# Antibody side chains at the surface of a chymotrypsin inhibitor

The target was a chymotrypsin inhibitor: ELDEGNGLRRPVCGEMAELLACPLVNLPVCGTDGNTYANECLLCVQKMKTRQDIRILNNGRCRDT

The starting antibody Fv had heavy (H:) and light (L:) chains, each numbered sequentially: VH: QVQLVQSGAEVKKPGASVKVSCKASGYTFLSSFIHWVRQAPGQGLEWMGRIVIISLYTKYAPRLQDRVTMTRDTSTSTVYMELSSLRSEDTAVYYCARLGFGPDAYWGQGTTVTVSS VL: DVVMTQSPLSLPVTLGQPASISCKSSQSLLDIFGDDLLNWFQQRPGQSPRRLIYEASNRSSGVPDRFSGSGSGTDFTLKISRVEAEDVGVYYCMQTKQPPYTFGQGTRLEIK

In silico complex, binder last:
Amino acid sequence: ELDEGNGLRRPVCGEMAELLACPLVNLPVCGTDGNTYANECLLCVQKMKTRQDIRILNNGRCRDT
Amino acid sequence: QVQLVQSGAEVKKPGASVKVSCKASGYTFLSSFIHWVRQAPGQGLEWMGRIVIISLYTKYAPRLQDRVTMTRDTSTSTVYMELSSLRSEDTAVYYCARLGFGPDAYWGQGTTVTVSS
Amino acid sequence: DVVMTQSPLSLPVTLGQPASISCKSSQSLLDIFGDDLLNWFQQRPGQSPRRLIYEASNRSSGVPDRFSGSGSGTDFTLKISRVEAEDVGVYYCMQTKQPPYTFGQGTRLEIK
């Protein structure tokens, strides 16, 4: 679901992120850490690596730098 | 109509701290990222860090990360930058800025901080 | 850190003539979408910086069309087609590809 609120959507993190085997799909999301990720799976990889509660501000690229 | 309005000038002694405020108006505060940039007299611009307003996620310049803290108050739409253990080299004009795409780039008016013995 | 190098650092220009400022980065500023994350700012004497150009070539709102940006990857140029008296100030490039975000040293433009 794309529009759960004002950019606070929780990422859906599956086994592909845990295995570091994210697909090369270009469906960007903007994380609450201020980074644009090429897809949600890559955001999940970062979330697991840093142990931060990174959520999604918006679909698409971050609008602020 | 979009404005970033900063607190007034400060004079501090070495070893003290300073907290500069930046009040935002005319746009959706929670959806923004705010940068802090400083400029020593006669010198160029130095990026200090950035805060993602809704999440409080911060990224600081490594040279300053031990001494800088960025916070915000959503009820007043205000961002704060605090710099501790001040040195004479910290004398500068401090700016807050929003650097969005398209028309969404704005700078505060600057806050002069003078650190002298 | 990504190092941004501007040239020239001082640029005296005759009123009405063109001006050109170079900015080079130590690493490519292209993102995964093919956009260059390079900004140009103008700082007039005694004022806050003002963004002129974002993504290397897009003019920000309210910026006169005599300002243009070009380049890609590591080499970027800001051009002013006809310098006016109000253009006096210092011009900075800034990369926003990766933290810490970094500025060039600045180019001081003066009317000679």

All structures and outcomes described here were computed predictions, and none was confirmed by experiment.

## The antibody loops around the target's C-terminal end

The first design combined H:F33H, H:I54W and L:Y101L, and was predicted to bind far worse than the start. H:F33, in CDR-H1, had lain against target G34, L57, C62, D64 and T65, while H:I54 had met target L8 and L:Y101 had lacked a steady partner. The variant could not be placed reliably on the target. A smaller, more polar ring at H:33 may have been costly, but the three effects could not be separated.

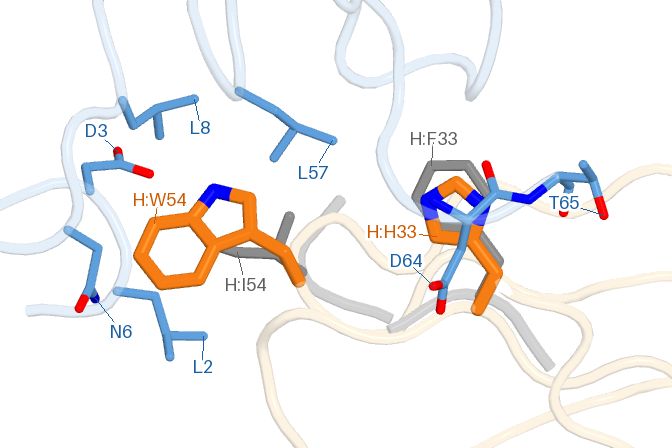
H:F33H and H:I54W near target L8, L57, D64 and T65, with old side chains in gray, new ones in orange and target residues in blue. Here and below, any dashes link polar atoms that lie close in one sampled model; only those that persist from model to model count as bonds in the text.

Together, H:S32K, H:R50H and L:F33Y came out far behind the start in the prediction. H:R50 had hydrogen-bonded to the backbone of target D33, L:F33 had rested on target P28, T36 and R61, and H:S32 had only grazed target D64. No dependable complex emerged. Histidine may have been too short to keep arginine's hydrogen bond, although either other replacement could have contributed.

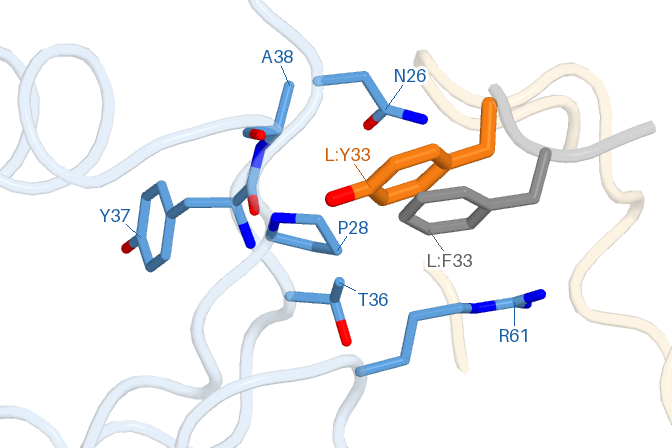
L:F33Y among target P28, T36, A38 and R61.

The single replacement H:F101R, in CDR-H3, was expected to help greatly, and gave the best design so far. Phenylalanine had leaned on target R63 and shared a backbone hydrogen bond with it. Arginine kept that bond, lay against target R61 and added a hydrogen bond to the backbone of target C62. H:R50 also gained contact with target T65. The new bond plausibly outweighed the repulsion between neighbouring arginines, especially as target R61 had acidic partners in L:D31, L:D35 and L:E55.

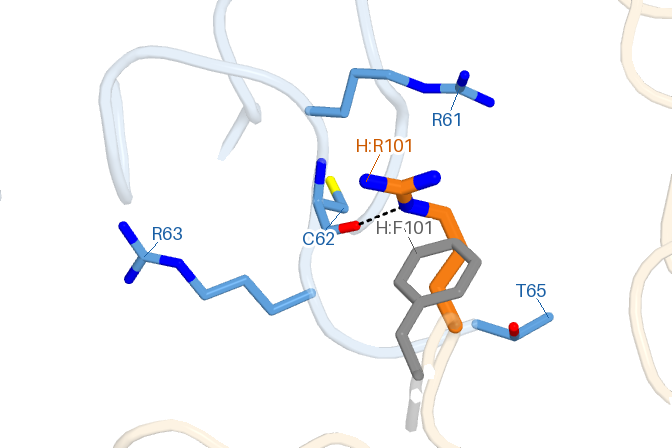
H:F101R beside target R61, C62, R63 and T65.

With H:R101 carried forward, adding H:F33I and L:D31F was predicted to be very harmful. The pair removed both the broad ring at H:33 and the carboxylate that had formed a salt bridge with target R61. Branched isoleucine cannot reproduce a flat aromatic face, and phenylalanine cannot balance a charge. Either loss might have mattered, but the modelled arrangement was too uncertain to tell.

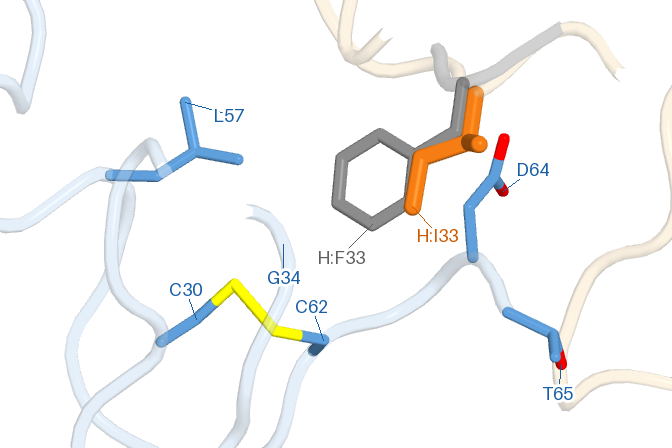
H:F33I laid onto the earlier design's pose, near target G34, L57, C62, D64 and T65.

A design with H:S31D, H:F33Y and H:S55R fell far behind the best design so far in the prediction. H:S31 had sat at the edge of target D64, so aspartate there risked repulsion. H:S55 had hydrogen-bonded to the backbone of target T32, where arginine might have been too bulky, and tyrosine added a hydroxyl to the closely surrounded H:33 ring. Without a trustworthy complex, these remained conjectures.

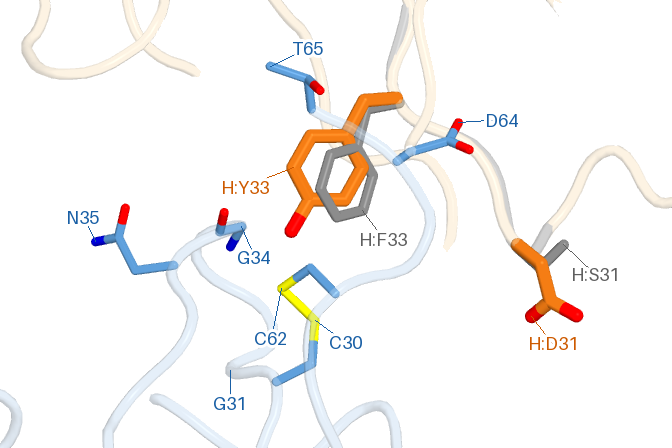
H:F33Y and H:S31D superimposed on the earlier design's pose, with target C30, G34, C62 and D64.

The combination of H:F33I, H:R101Y and L:D31L was expected to hurt severely. Besides changing the H:33 ring, it altered two neighbours of target R61: leucine could not keep the L:D31 salt bridge, and tyrosine lacked the flexible reach with which H:R101 had bonded to the backbone of target C62. The antibody's position was left unresolved, and no single cause could be assigned.

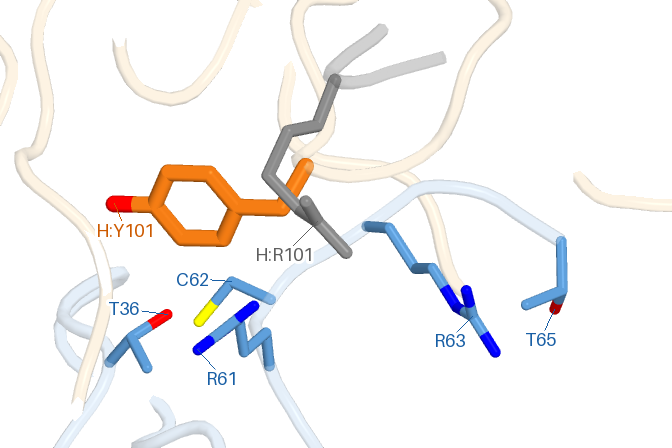
H:R101Y with target T36, R61, C62 and R63.

## The CDR-H2 patch and the pocket for target D64 and T65

The design carrying H:Y57F and H:G100Q was predicted to bind better and became the best design so far. In its parent, H:Y57 had rested only on target D33, whereas phenylalanine reached target T32, D33, Q52, D53 and I54. Losing the hydroxyl may have let the ring settle closer. H:Q100, like glycine before it, merely skimmed target R63, D64 and T65, and H:R50 lost its contact with target T65. The contacts pointed toward H:57, but neither replacement was tested alone.

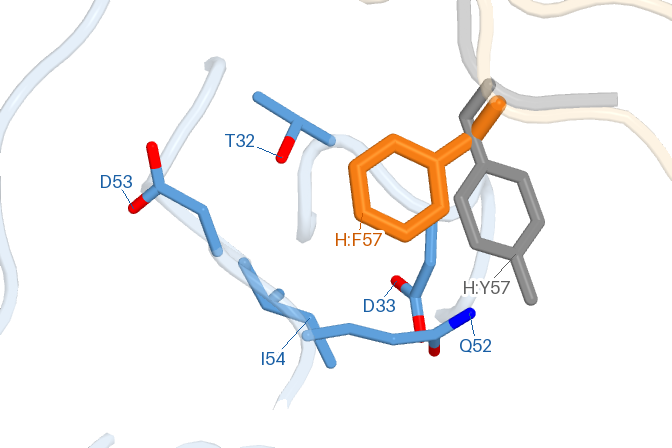
H:Y57F against target T32, D33, Q52, D53 and I54.

On that background, H:Q100R, L:T96S and L:Y101F came out ahead in the prediction, and all three were kept. H:R100 formed a salt bridge with target D64, joining H:R98 at that carboxylate. In CDR-L3, the smaller L:S96 largely withdrew from target T65 while L:F101 settled against it. H:R101 also gained contact with target R63. The added charge pair offered a reasonable explanation, although the gain belonged to the group.

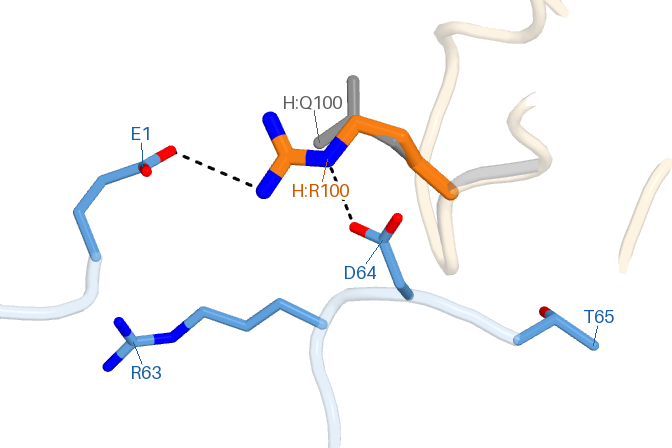
H:Q100R near target R63, D64 and T65.

Introducing H:H35F and H:V52Y was predicted to do great harm. H:H35 had touched target T65 and hydrogen-bonded to its backbone, a bond that a phenyl ring cannot make. H:V52 had lightly brushed target T32, D33, G34 and L57, so tyrosine may have overfilled a narrow space. The prediction gave no reliable placement in which to check either idea.

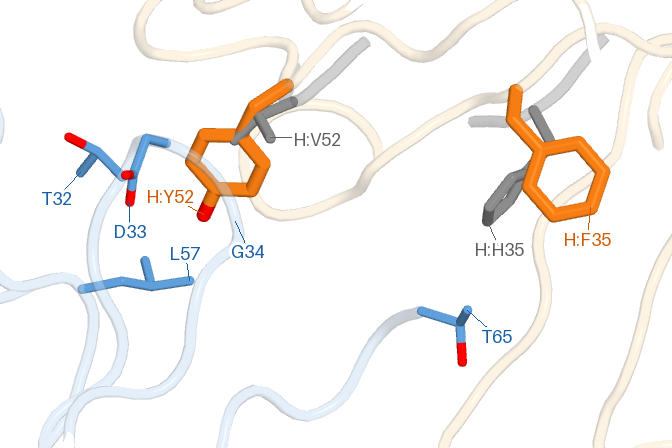
H:V52Y and H:H35F with target T32, D33, G34, L57 and T65.

## CDR-H1, CDR-L1 and their neighbours

H:S32G with L:I32L was predicted to be harmless but no improvement, so the best design so far stood. Glycine, like serine, made only glancing contact with target D64. Leucine loosened the contact that L:I32 had made with target A38, and H:F33 slipped away from target C62. These small packing contacts appeared to be dispensable.

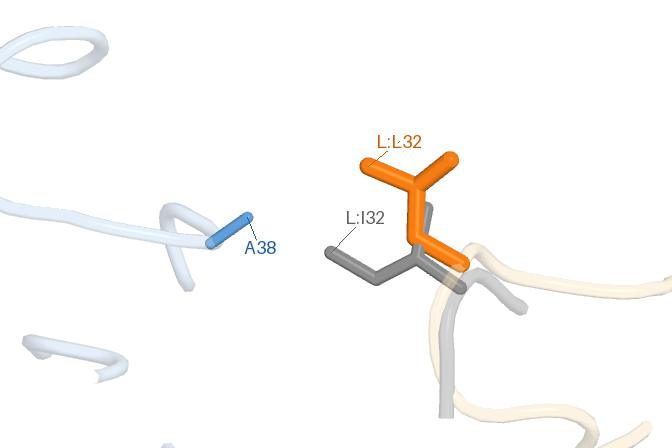
L:I32L beside target A38.

The next design, with H:L30T, H:F33Y and H:F57Y, was predicted to bind much worse. H:30 had no steady target contact in either form. H:Y33 kept most of the phenylalanine's contacts but lost target C62, H:Y57 retreated to target D33 alone, and H:R50 shifted its packing from target G34 to T65. Since losing the target C62 contact had just been tolerated, the shrunken H:57 patch or a poorly accommodated hydroxyl at H:33 seemed likelier causes.

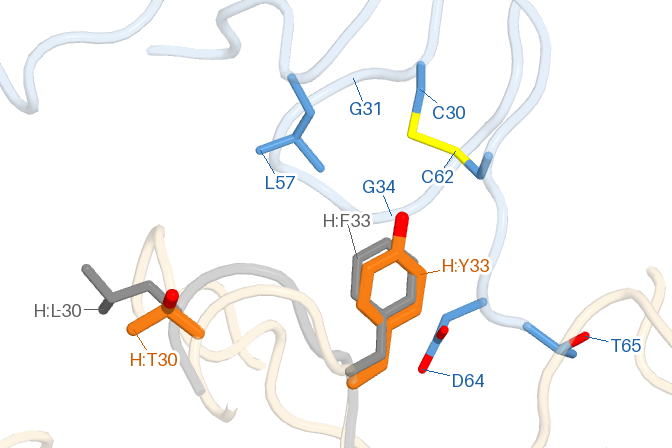
H:F33Y and H:L30T with target G34, L57, C62, D64 and T65.

Pairing H:V52M with H:R101Q put the design far behind in the prediction. H:R101 had stretched along target R61 and R63 while bonding to the backbone of target C62, and the shorter glutamine may not have managed the same. Methionine, like the earlier tyrosine, added bulk at H:52 near target G34 and L57. No clear binding arrangement was predicted, leaving both explanations open.

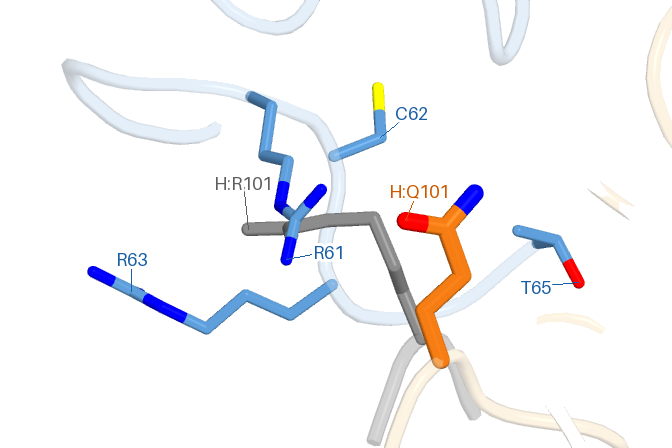
H:R101Q alongside target R61, C62, R63 and T65.

On its own, H:S32F was expected to hurt. Both serine and phenylalanine scarcely reached target D64, so the contacts did not explain the result. One possibility was that a large ring disturbed the loop holding the adjacent H:F33.

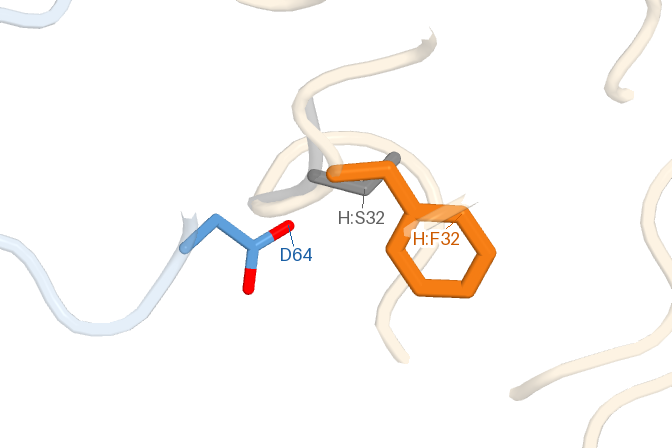
H:S32F near target D64.

With H:S32G and H:I53V, the prediction came out about level with the best design so far, and neither replacement was kept. H:32 stayed at the fringe of target D64, and H:53 had no consistent partner before or after. H:F33 again lost target C62 without an evident penalty, supporting the inference that a small residue sufficed at H:32.

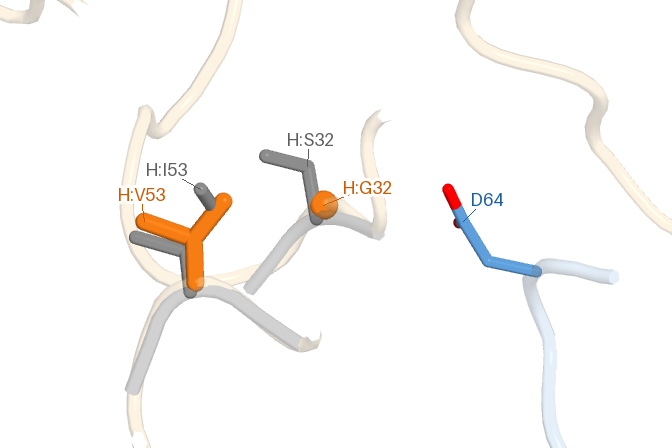
H:S32G and H:I53V with target D64.

## The surfaces around target T32 and P28

The design bearing H:S55Q and H:F57H was predicted to bind worse. Glutamine traded serine's bond to the target T32 backbone for hydrogen bonds to target T32 and D53, and touched target L8, T32 and R55. Histidine kept target T32 and D33 but gave up Q52, D53 and I54, while H:R50 lost target G34. The extra polar contacts apparently did not repay the lost packing, perhaps because hydrogen bonds at a surface must compete with water.

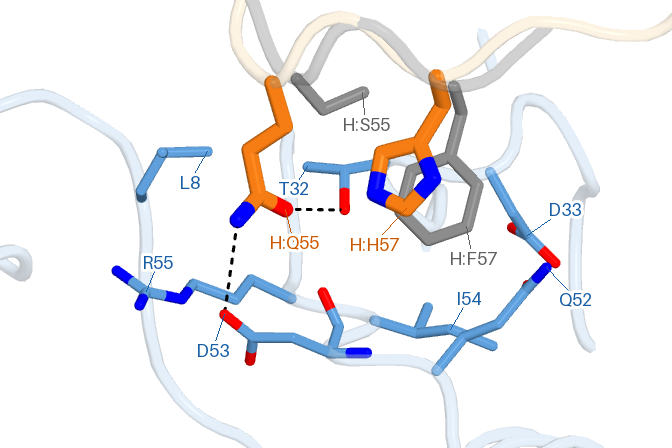
H:F57H and H:S55Q among target L8, T32, D33, Q52, D53, I54 and R55.

H:T28R together with L:F33T was expected to make little difference, and was not carried forward. H:28 had no steady contact as either residue. Threonine only brushed target P28, T36 and R61, which L:F33 had covered, and the L:D31 salt bridge disappeared. Meanwhile L:I32 picked up target T36, and H:R101 exchanged its bond to target C62 for one from its own backbone to target R61, also touching target D64. These adjustments may have offset the losses.

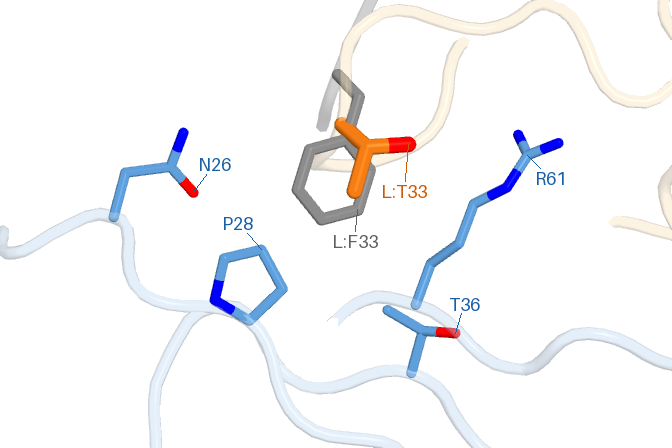
L:F33T near target N26, P28, T36 and R61.

## The interface as a whole

The best design overall was the eighth, which was predicted to bind far better than the start and had a confidently modelled interface. It differed from the start by H:Y57F, H:G100R, H:F101R, L:T96S and L:Y101F.

Its sequence was: VH: QVQLVQSGAEVKKPGASVKVSCKASGYTFLSSFIHWVRQAPGQGLEWMGRIVIISLFTKYAPRLQDRVTMTRDTSTSTVYMELSSLRSEDTAVYYCARLRRGPDAYWGQGTTVTVSS VL: DVVMTQSPLSLPVTLGQPASISCKSSQSLLDIFGDDLLNWFQQRPGQSPRRLIYEASNRSSGVPDRFSGSGSGTDFTLKISRVEAEDVGVYYCMQSKQPPFTFGQGTRLEIK

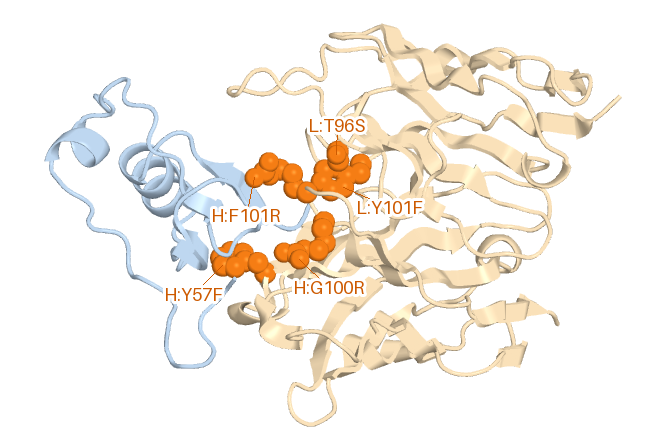
The whole final complex, with the target in pale blue, the antibody in pale orange and the side chains that differ from the start as orange spheres.

The predictions favored a binder that enclosed the target's C-terminal stretch, R61 to T65. Arginine at H:101 had the clearest support, as the only helpful replacement made alone. Around it, the favored design matched target D64 with positive side chains at H:98 and H:100, and target R61 with acidic ones at L:31, L:35 and L:55. Target T65 was held by hydrogen bonds from H:H35 and the H:L99 backbone, and by the ring of L:F101.

For packing, the predictions favored phenylalanine at H:33 and H:57, with H:R50 and H:S55 bonding to the target backbone at D33 and T32. Every design that replaced H:F33 fell far behind, although each carried other replacements too. The predictions argued against more polar rings at H:57, a bulky residue at H:32 and, less directly, larger side chains at H:52. They left more freedom at H:28, H:53, L:32 and L:33, where the replacements in otherwise level designs brought no evident gain or cost.